# A minibinder against a Streptosporangiaceae DUF4240 protein

The target is a DUF4240 domain-containing protein from Streptosporangiaceae, and the sequence here may represent just one domain of it. The site is a largely helical surface, mixing charged and nonpolar side chains, with adjoining loops.

Target sequence: MTDSLAGYLRARARWRLDRVQRKDGGWNARCALALLDAAAYAQTLPEDDPLVVALEEAGCFGPYGFGDFEPGEAAAKLIDFWQDGEPWELLTAIAPVARGDSVPSRQ

The starting design is a minibinder of 67 residues in three helices: MERVRRRVKVMSPGRKRTYLEIHIEDLQEVVEILEYLVKVEGGEDAEHMKEVIAIIEKMIRDMKAML

Here is the predicted structure of the unmutated complex.
């Protein structure tokens, strides 16, 4: 679980690095570095950490936790625009955003 | 770097080592990617990438010093 989460975050950081330009004011680099920080932090987490459990319960690793990390469209945007803050802040925010994206009920 | 220093102070020694080693390895790969892009890009974008490389290399040195 934590390995595929970290792999996803690294892939999005790589996507940001490919877009580094002077005119972006450092934005792409900041996003990339923030995602790599979160990836390294995530890989230190035990599989029973509340952050990991919340992601599993939101369905981010498939119905039984054997799938690769898949955040859904809304959570993918959260990740792609993350540029500041602590790694646990990003990881905490993913599950509720993913649940909202996968269930069209703000019921 | 001050956030990283504060963060690793509250980690167990094993988690601190794992976090720093993983993060250093990732940043070293970033430097390789950006060095390639500098070669294929020109002008102000290449100069910006060199500035980013310098920042990342400092981050790597600082994190190695925390080990």
């Amino acid at each position: 679980m934590t390995d595929s989460l970290a792999g996803y975050l690294r892939a999005r950081a790589r996507w940001r690095l490919d877009r580094v330009q002077r005119k972006d004011g450092g934005w792409n680099a900041r996003c990339a570095l923030a995602l790599l920080d979160a990836a390294a932090y995530a890989q230190t987490l035990p599989e029973d950490d509340p952050l990991v459990v919340a992601l599993e319960e939101a369905g981010c690793f498939g119905p039984y936790g054997f799938g690769d990390f898949e955040p859904g469209e809304a959570a993918a945007k959260l990740i792609d625009f993350w540029q500041d803050g602590e790694p646990w802040e990003l990881l905490t925010a993913i599950a509720p955003v993913a649940r909202g994206d996968s269930v069209p009920s703000r019921q | 770097m001050e956030r990283v220093r504060r963060r690793v102070k509250v980690m167990s020694p094993g988690r601190k080592r794992t976090y720093l080693e993983i993060h250093i390895e990732d940043l070293q790969e970033v430097v390789e990617i950006l060095e390639y892009l500098v070669k294929v890009e020109g002008g102000e974008d290449a100069e910006h990438m060199k500035e980013v490389i310098a920042i990342i290399e400092k981050m790597i040195r600082d994190m190695k010093a925390m080990l």

Every statement about binding rests on a prediction of the interface, so structures and outcomes alike are computed, not measured. Each mutant is made from and compared with the baseline, the best design up to that point. Mutations always refer to the binder.

## Helix 3 and the central contacts

I56L swaps isomers in helix 3, where the isoleucine rests against target L33. The mutation is predicted to destabilize the complex, and the starting design remains the baseline. Leucine still meets target L33, and binder H23 even adds a contact with target L36, so the contacts do not explain the loss. The branching of isoleucine may simply fit better.

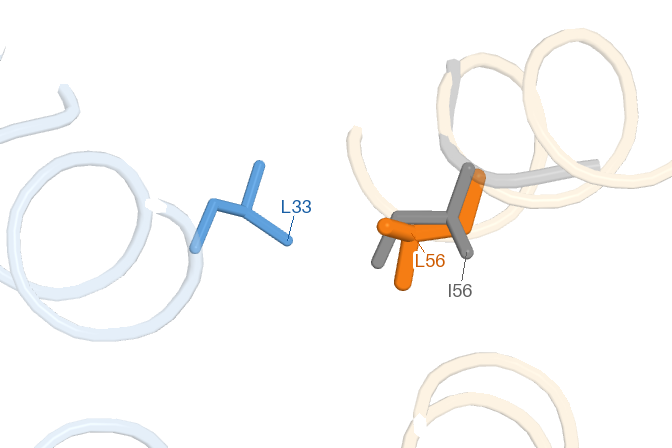
I56L beside target L33, with the old side chain in gray, the new one in orange and the target in blue. Each close-up shows one of several predicted models, with close polar atoms joined by dashes; a bond that most other predictions lack is treated as absent in the text.

Y19N+D26Y alters two residues of helix 2. Binder Y19 hydrogen-bonds to target D37 and lies across target A40, Y41 and T44, while binder D26 forms a salt bridge with target R10 and touches target L36. The pair is predicted to destabilize the complex severely and is dropped. The binder can no longer be placed reliably. Losing the ring at 19 or adding bulk at 26 could each be responsible.

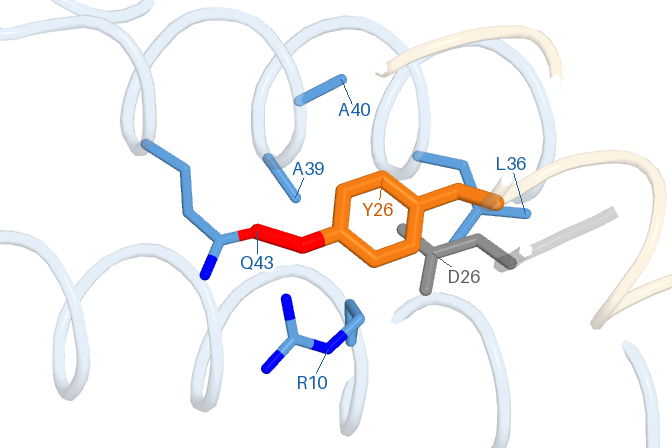
D26Y with target R10, L36, A39, A40 and Q43.

In H23K+D45H, the original histidine sits against target D37 and A40, and the aspartate touches target Q21 while hydrogen-bonding to the backbone of target R22. A large destabilization is predicted, so the baseline stays. With no trustworthy binding geometry for this mutant, the damage cannot be assigned to either position.

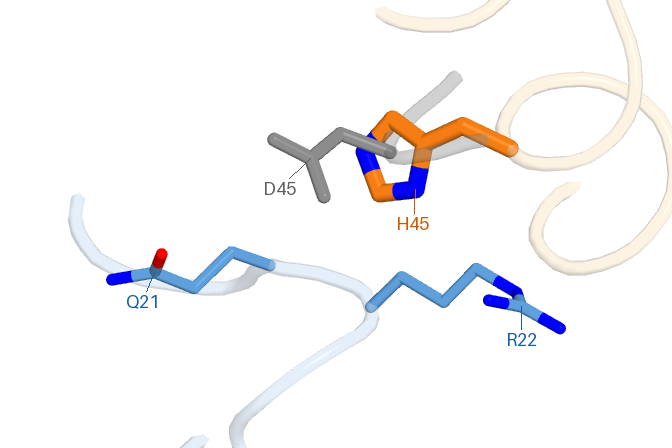
D45H next to target Q21 and R22.

D45Y changes only that aspartate, the partner of target Q21 and R22. This mutant is predicted to destabilize the complex greatly and is set aside. Tyrosine contacts target V20 and Q21 and hydrogen-bonds to the backbone of V20 instead of R22, while binder V52 leaves target A29. The short carboxylate probably holds helix 3 against this loop in a way that a long aromatic side chain cannot.

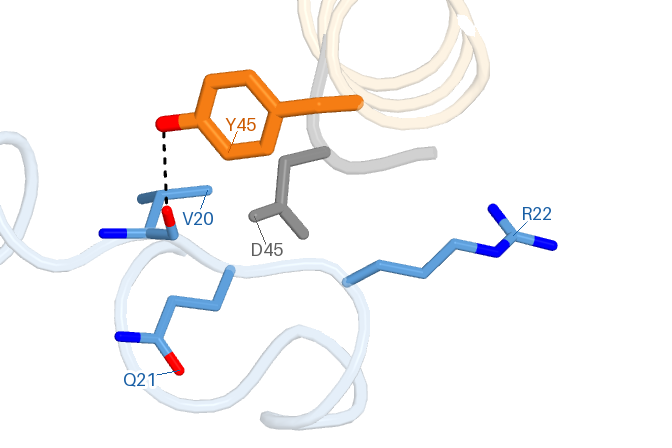
D45Y with target V20, Q21 and R22.

R7V+Y19V puts valine in place of two large side chains. Binder R7 forms salt bridges with target D37 and E86 and leans on target P87 and W88; binder Y19 also engages target D37, along with A40, Y41 and T44. The prediction is a strongly destabilized complex, and neither mutation is kept. No dependable pose emerges. Both mutants lacking Y19 fare badly, which suggests that the tyrosine matters, though neither isolates it.

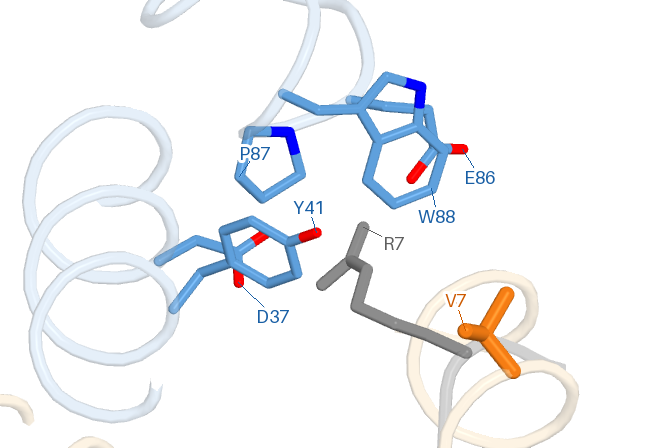
R7V, overlaid on the earlier design's pose, with target D37, Y41, E86, P87 and W88.

## Around the target's V20 loop

H48F replaces a helix 3 histidine that lies against target Q21 and R22. It is predicted to stabilize the complex and becomes the baseline. Phenylalanine keeps those neighbors and also reaches target V20 and G26. In this background, a larger, nonpolar ring plausibly helps by covering more of the loop, where glycine leaves the backbone accessible.

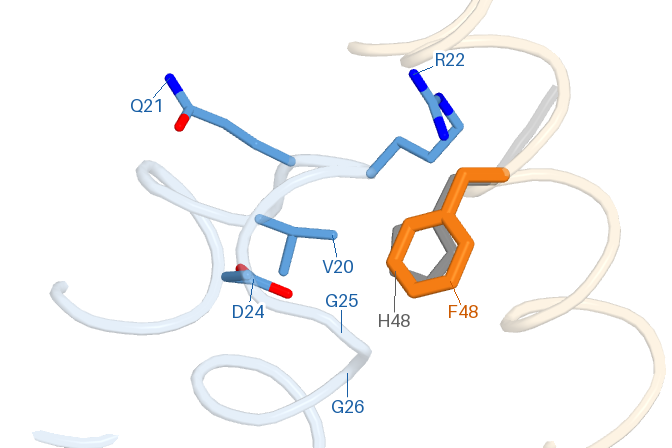
H48F among target V20, Q21, R22 and G26.

L37R lengthens a helix 2 side chain that only grazes target L17 and D18. The complex is predicted to be stabilized, so R37 joins F48 in the baseline. Arginine lies along target D18 and hydrogen-bonds to the backbone of target L17 and V20; elsewhere, binder Y19 regains contact with target T44. The likely advantage is that arginine can reach and satisfy backbone carbonyls, to which leucine offers nothing.

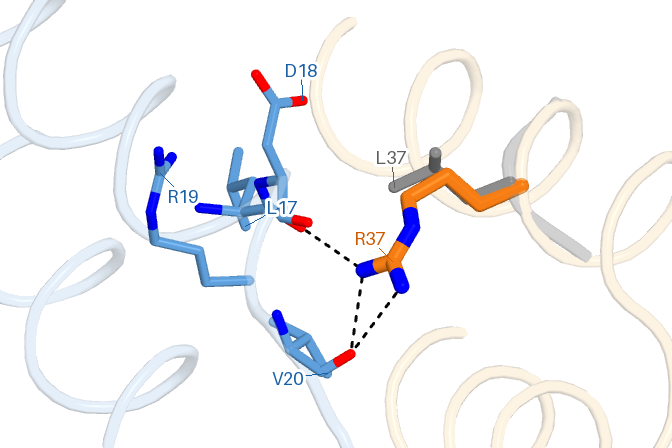
L37R with target L17, D18, R19 and V20.

## The helical face and its borders

R7L+D26H removes charges that pair with the target: binder R7 with target D37 and E86, and binder D26 with target R10. Predicted stability is about the same, and the baseline is retained. Leucine settles against target Y41 and P87. Histidine contacts target R10, L36, A39 and A40 and hydrogen-bonds to the L36 backbone, while binder Y19 loses target T44. Either those salt bridges contribute little or the new contacts offset their loss.

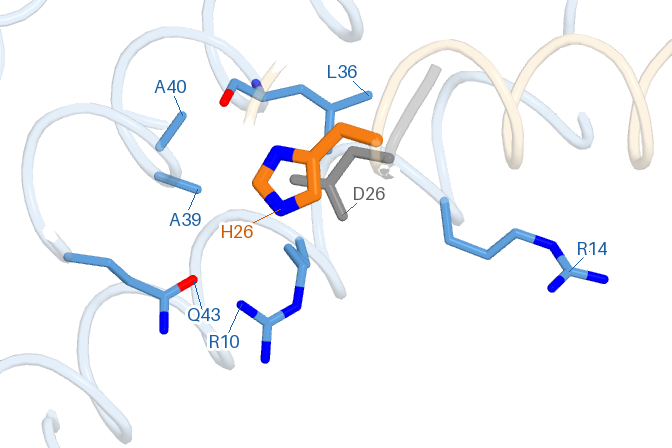
D26H with target R10, L36, A39 and A40.

V30A trims a helix 2 valine that touches target L17. This mutation is predicted to stabilize the complex and is carried forward. Alanine still reaches target L17, binder L34 now meets target L17 and V20, and binder V52 returns to target A29, although binder E44 loses its salt bridge with target R22. The smaller side chain probably lets the surrounding nonpolar residues seat more closely.

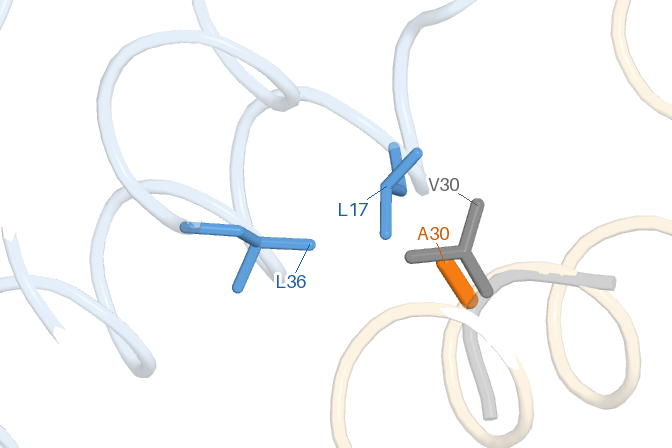
V30A beside target L17 and L36.

F48H restores histidine where phenylalanine covers target V20, Q21, R22 and G26. Little change in stability is predicted, and F48 stays. Histidine again touches only target Q21 and R22. The earlier advantage of phenylalanine thus seems to depend on context, perhaps because binder L34 and R37 now engage target V20 themselves.

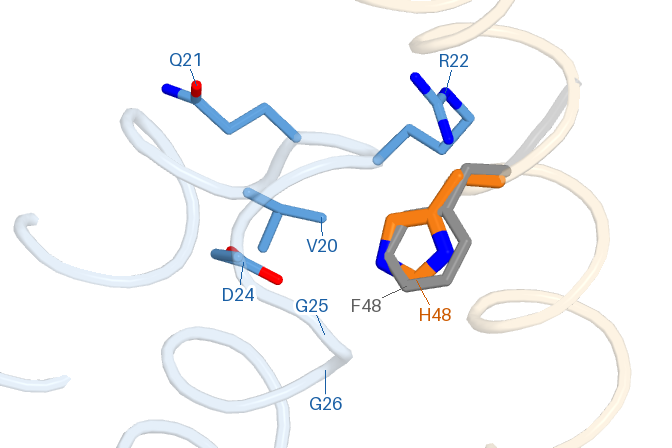
F48H among target V20, Q21, R22 and G26.

R15N shortens an arginine early in helix 2 that both touches and hydrogen-bonds to target T44. The mutant is predicted to be about as stable as the baseline and is not adopted. Asparagine keeps the contact without the hydrogen bond, suggesting that this bond adds little, as is common where water can compete.

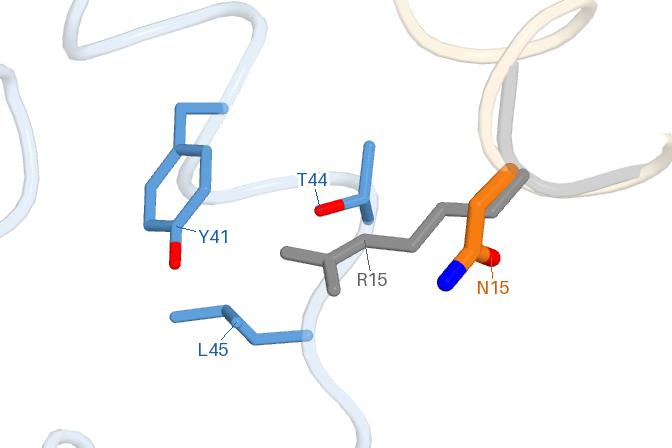
R15N with target Y41, T44 and L45.

A30Y introduces a large ring where alanine meets target L17. It is predicted to destabilize the complex, so alanine remains. Tyrosine itself contacts target A13, L17 and L36 and hydrogen-bonds to the backbone of target R14. However, binder L34 and M49 lose target V20, and binder R37 no longer lies against target D18. As the comparison with valine also suggests, bulk here appears to prop the surfaces apart.

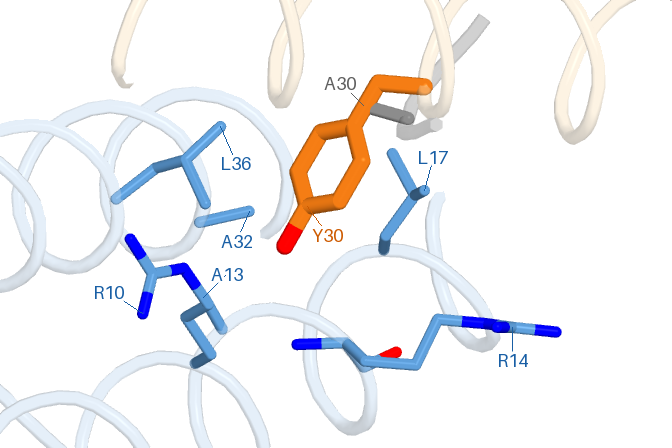
A30Y with target A13, R14, L17 and L36.

## The target's charged side chains

R3K exchanges one basic residue for another in helix 1, where the baseline's arginine forms a salt bridge with target E86. The predicted effect is neutral, and R3 is kept. Lysine makes only glancing contact with that glutamate, so the salt bridge is probably dispensable.

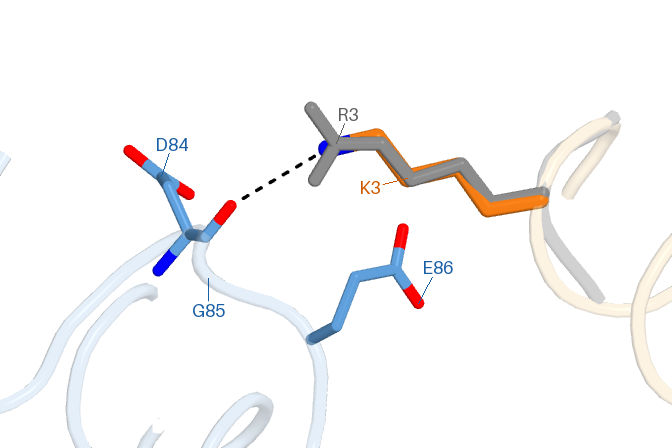
R3K near target D84, G85 and E86.

E44W places an indole in helix 3 where glutamate rests against target R22. Predicted stability hardly moves, leaving the baseline as it is. Tryptophan touches the same arginine and finds no further partner, which may be why its extra surface brings no benefit.

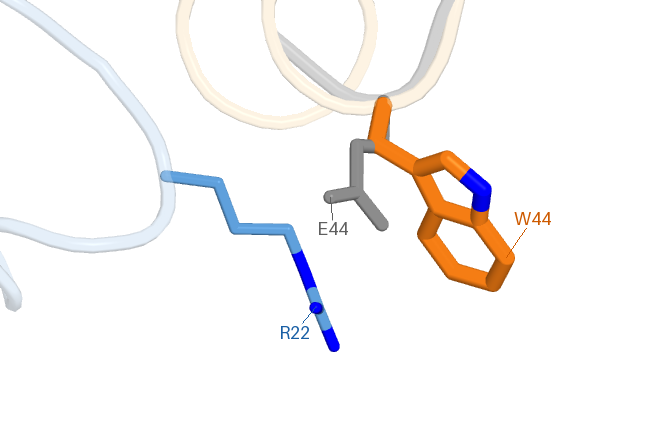
E44W beside target R22.

D26I+I33V changes the aspartate that pairs with target R10 and touches target L36, together with an isoleucine lying on target R14 and L17. The pair is predicted neither to stabilize nor to destabilize the complex appreciably, and is not retained. Binder I26 contacts target R10 and L36, while binder V33 keeps only target R14. Binder E29 takes up a salt bridge with target R10, possibly compensating for the missing aspartate.

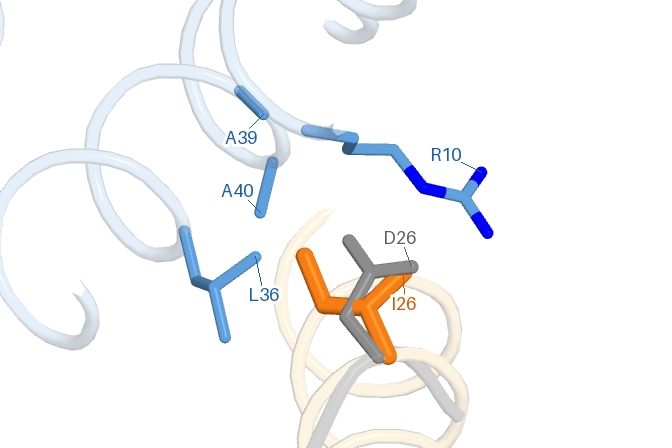
D26I with target R10, L36, A39 and A40.

E44Q neutralizes the glutamate next to target R22. The prediction shows essentially no change in stability, and E44 stays. Glutamine maintains the contact. With an acid, an amide and an aromatic ring all performing alike, this position seems to demand little.

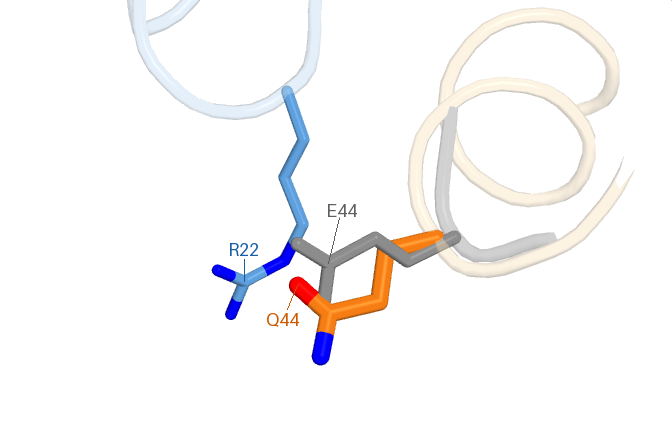
E44Q beside target R22.

## The target's A40 patch and the flanking contacts

I22K+D26L alters successive turns of helix 2. The isoleucine touches target A40 and Q43, and the aspartate sits against target L36 while pairing with target R10. Together the mutations are predicted to stabilize the complex, and both enter the baseline. Lysine keeps the isoleucine's neighbors, and leucine spans target R10, L36, A39 and A40. Binder E29 pairs with target R10, and binder R15 gains a hydrogen bond to target Y41.

Leucine plausibly suits this nonpolar patch, reaching alanines that isoleucine at 26 misses and covering them without histidine's polarity. Neither mutation is tested alone, however, so the gain belongs to the pair.

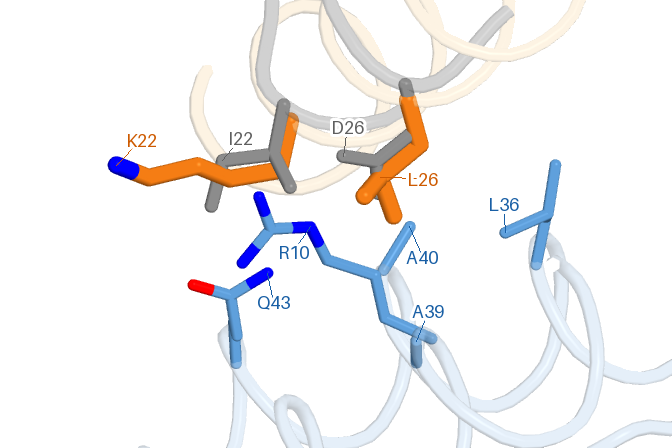
I22K+D26L with target R10, L36, A39, A40 and Q43.

F48Q substitutes a flexible amide for the ring lying over target V20, Q21, R22 and G26. The complex is predicted to be about equally stable, and the baseline keeps phenylalanine. Like histidine, glutamine contacts just target Q21 and R22, which apparently suffices in this background.

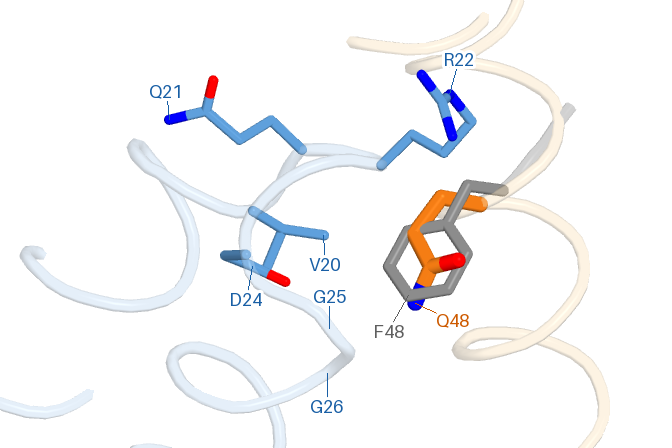
F48Q among target V20, Q21, R22 and G26.

M11F+F48E changes a binder loop methionine that touches target Y41, along with the phenylalanine covering target V20, Q21, R22 and G26. No clear shift in stability is predicted, and neither mutation is kept. Binder F11 stays against target Y41. Binder E48 and E51 form salt bridges with target R22, but E48 also sits near the like-charged target D24, and binder A30 loses target L17. These gains and costs may cancel.

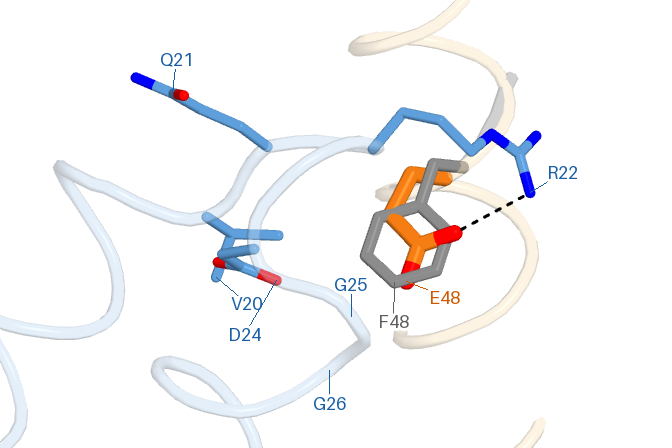
F48E with target Q21, R22 and D24.

## What the target wants from a binder

The best design overall carries I22K+D26L+V30A+L37R+H48F and is predicted to form a far more stable complex than the starting design, with a confidently modelled interface.

Final sequence: MERVRRRVKVMSPGRKRTYLEKHIELLQEAVEILEYRVKVEGGEDAEFMKEVIAIIEKMIRDMKAML

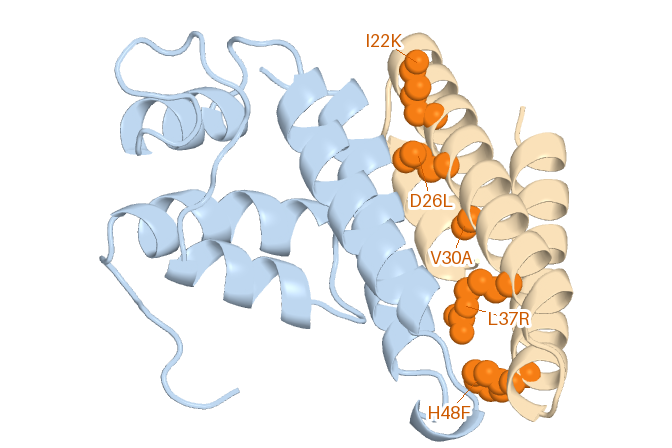
The whole final complex, with the target in pale blue, the binder in pale orange and the side chains that differ from the start as orange spheres.

The predictions favor a binder whose helix 2 lies close along the target's helical face. Position 30, opposite target L17, does best with a small side chain: alanine outranks both valine and tyrosine, probably by letting binder L34 reach target L17 and V20. Position 37 benefits from a long hydrogen-bond donor, with arginine engaging the backbone of target L17, D18 and V20 in the final model. Lysine at 22 and leucine at 26 are favored as a pair around target A40, with binder E29 supplying the countercharge for target R10.

On helix 3, the predictions favor aspartate at 45 against the backbone of target R22, and isoleucine over leucine at 56 against target L33. Phenylalanine at 48 helps in the starting background, although polar residues serve about as well once binder R37 and A30 are present. Binder Y19 and H23, near target D37 and A40, are prudent to keep, though the evidence comes only from double mutants. Binder positions 3, 15 and 44 tolerate the replacements tried, and even the salt bridges of binder R7 can be lost in one combination without a net predicted cost.

The changes to avoid are bulk at 30, an aromatic ring in place of the aspartate at 45 and, more tentatively, a small residue at 19. Across this site, predicted stability seems to depend more on close fit and hydrogen bonds to the target's backbone than on any individual salt bridge.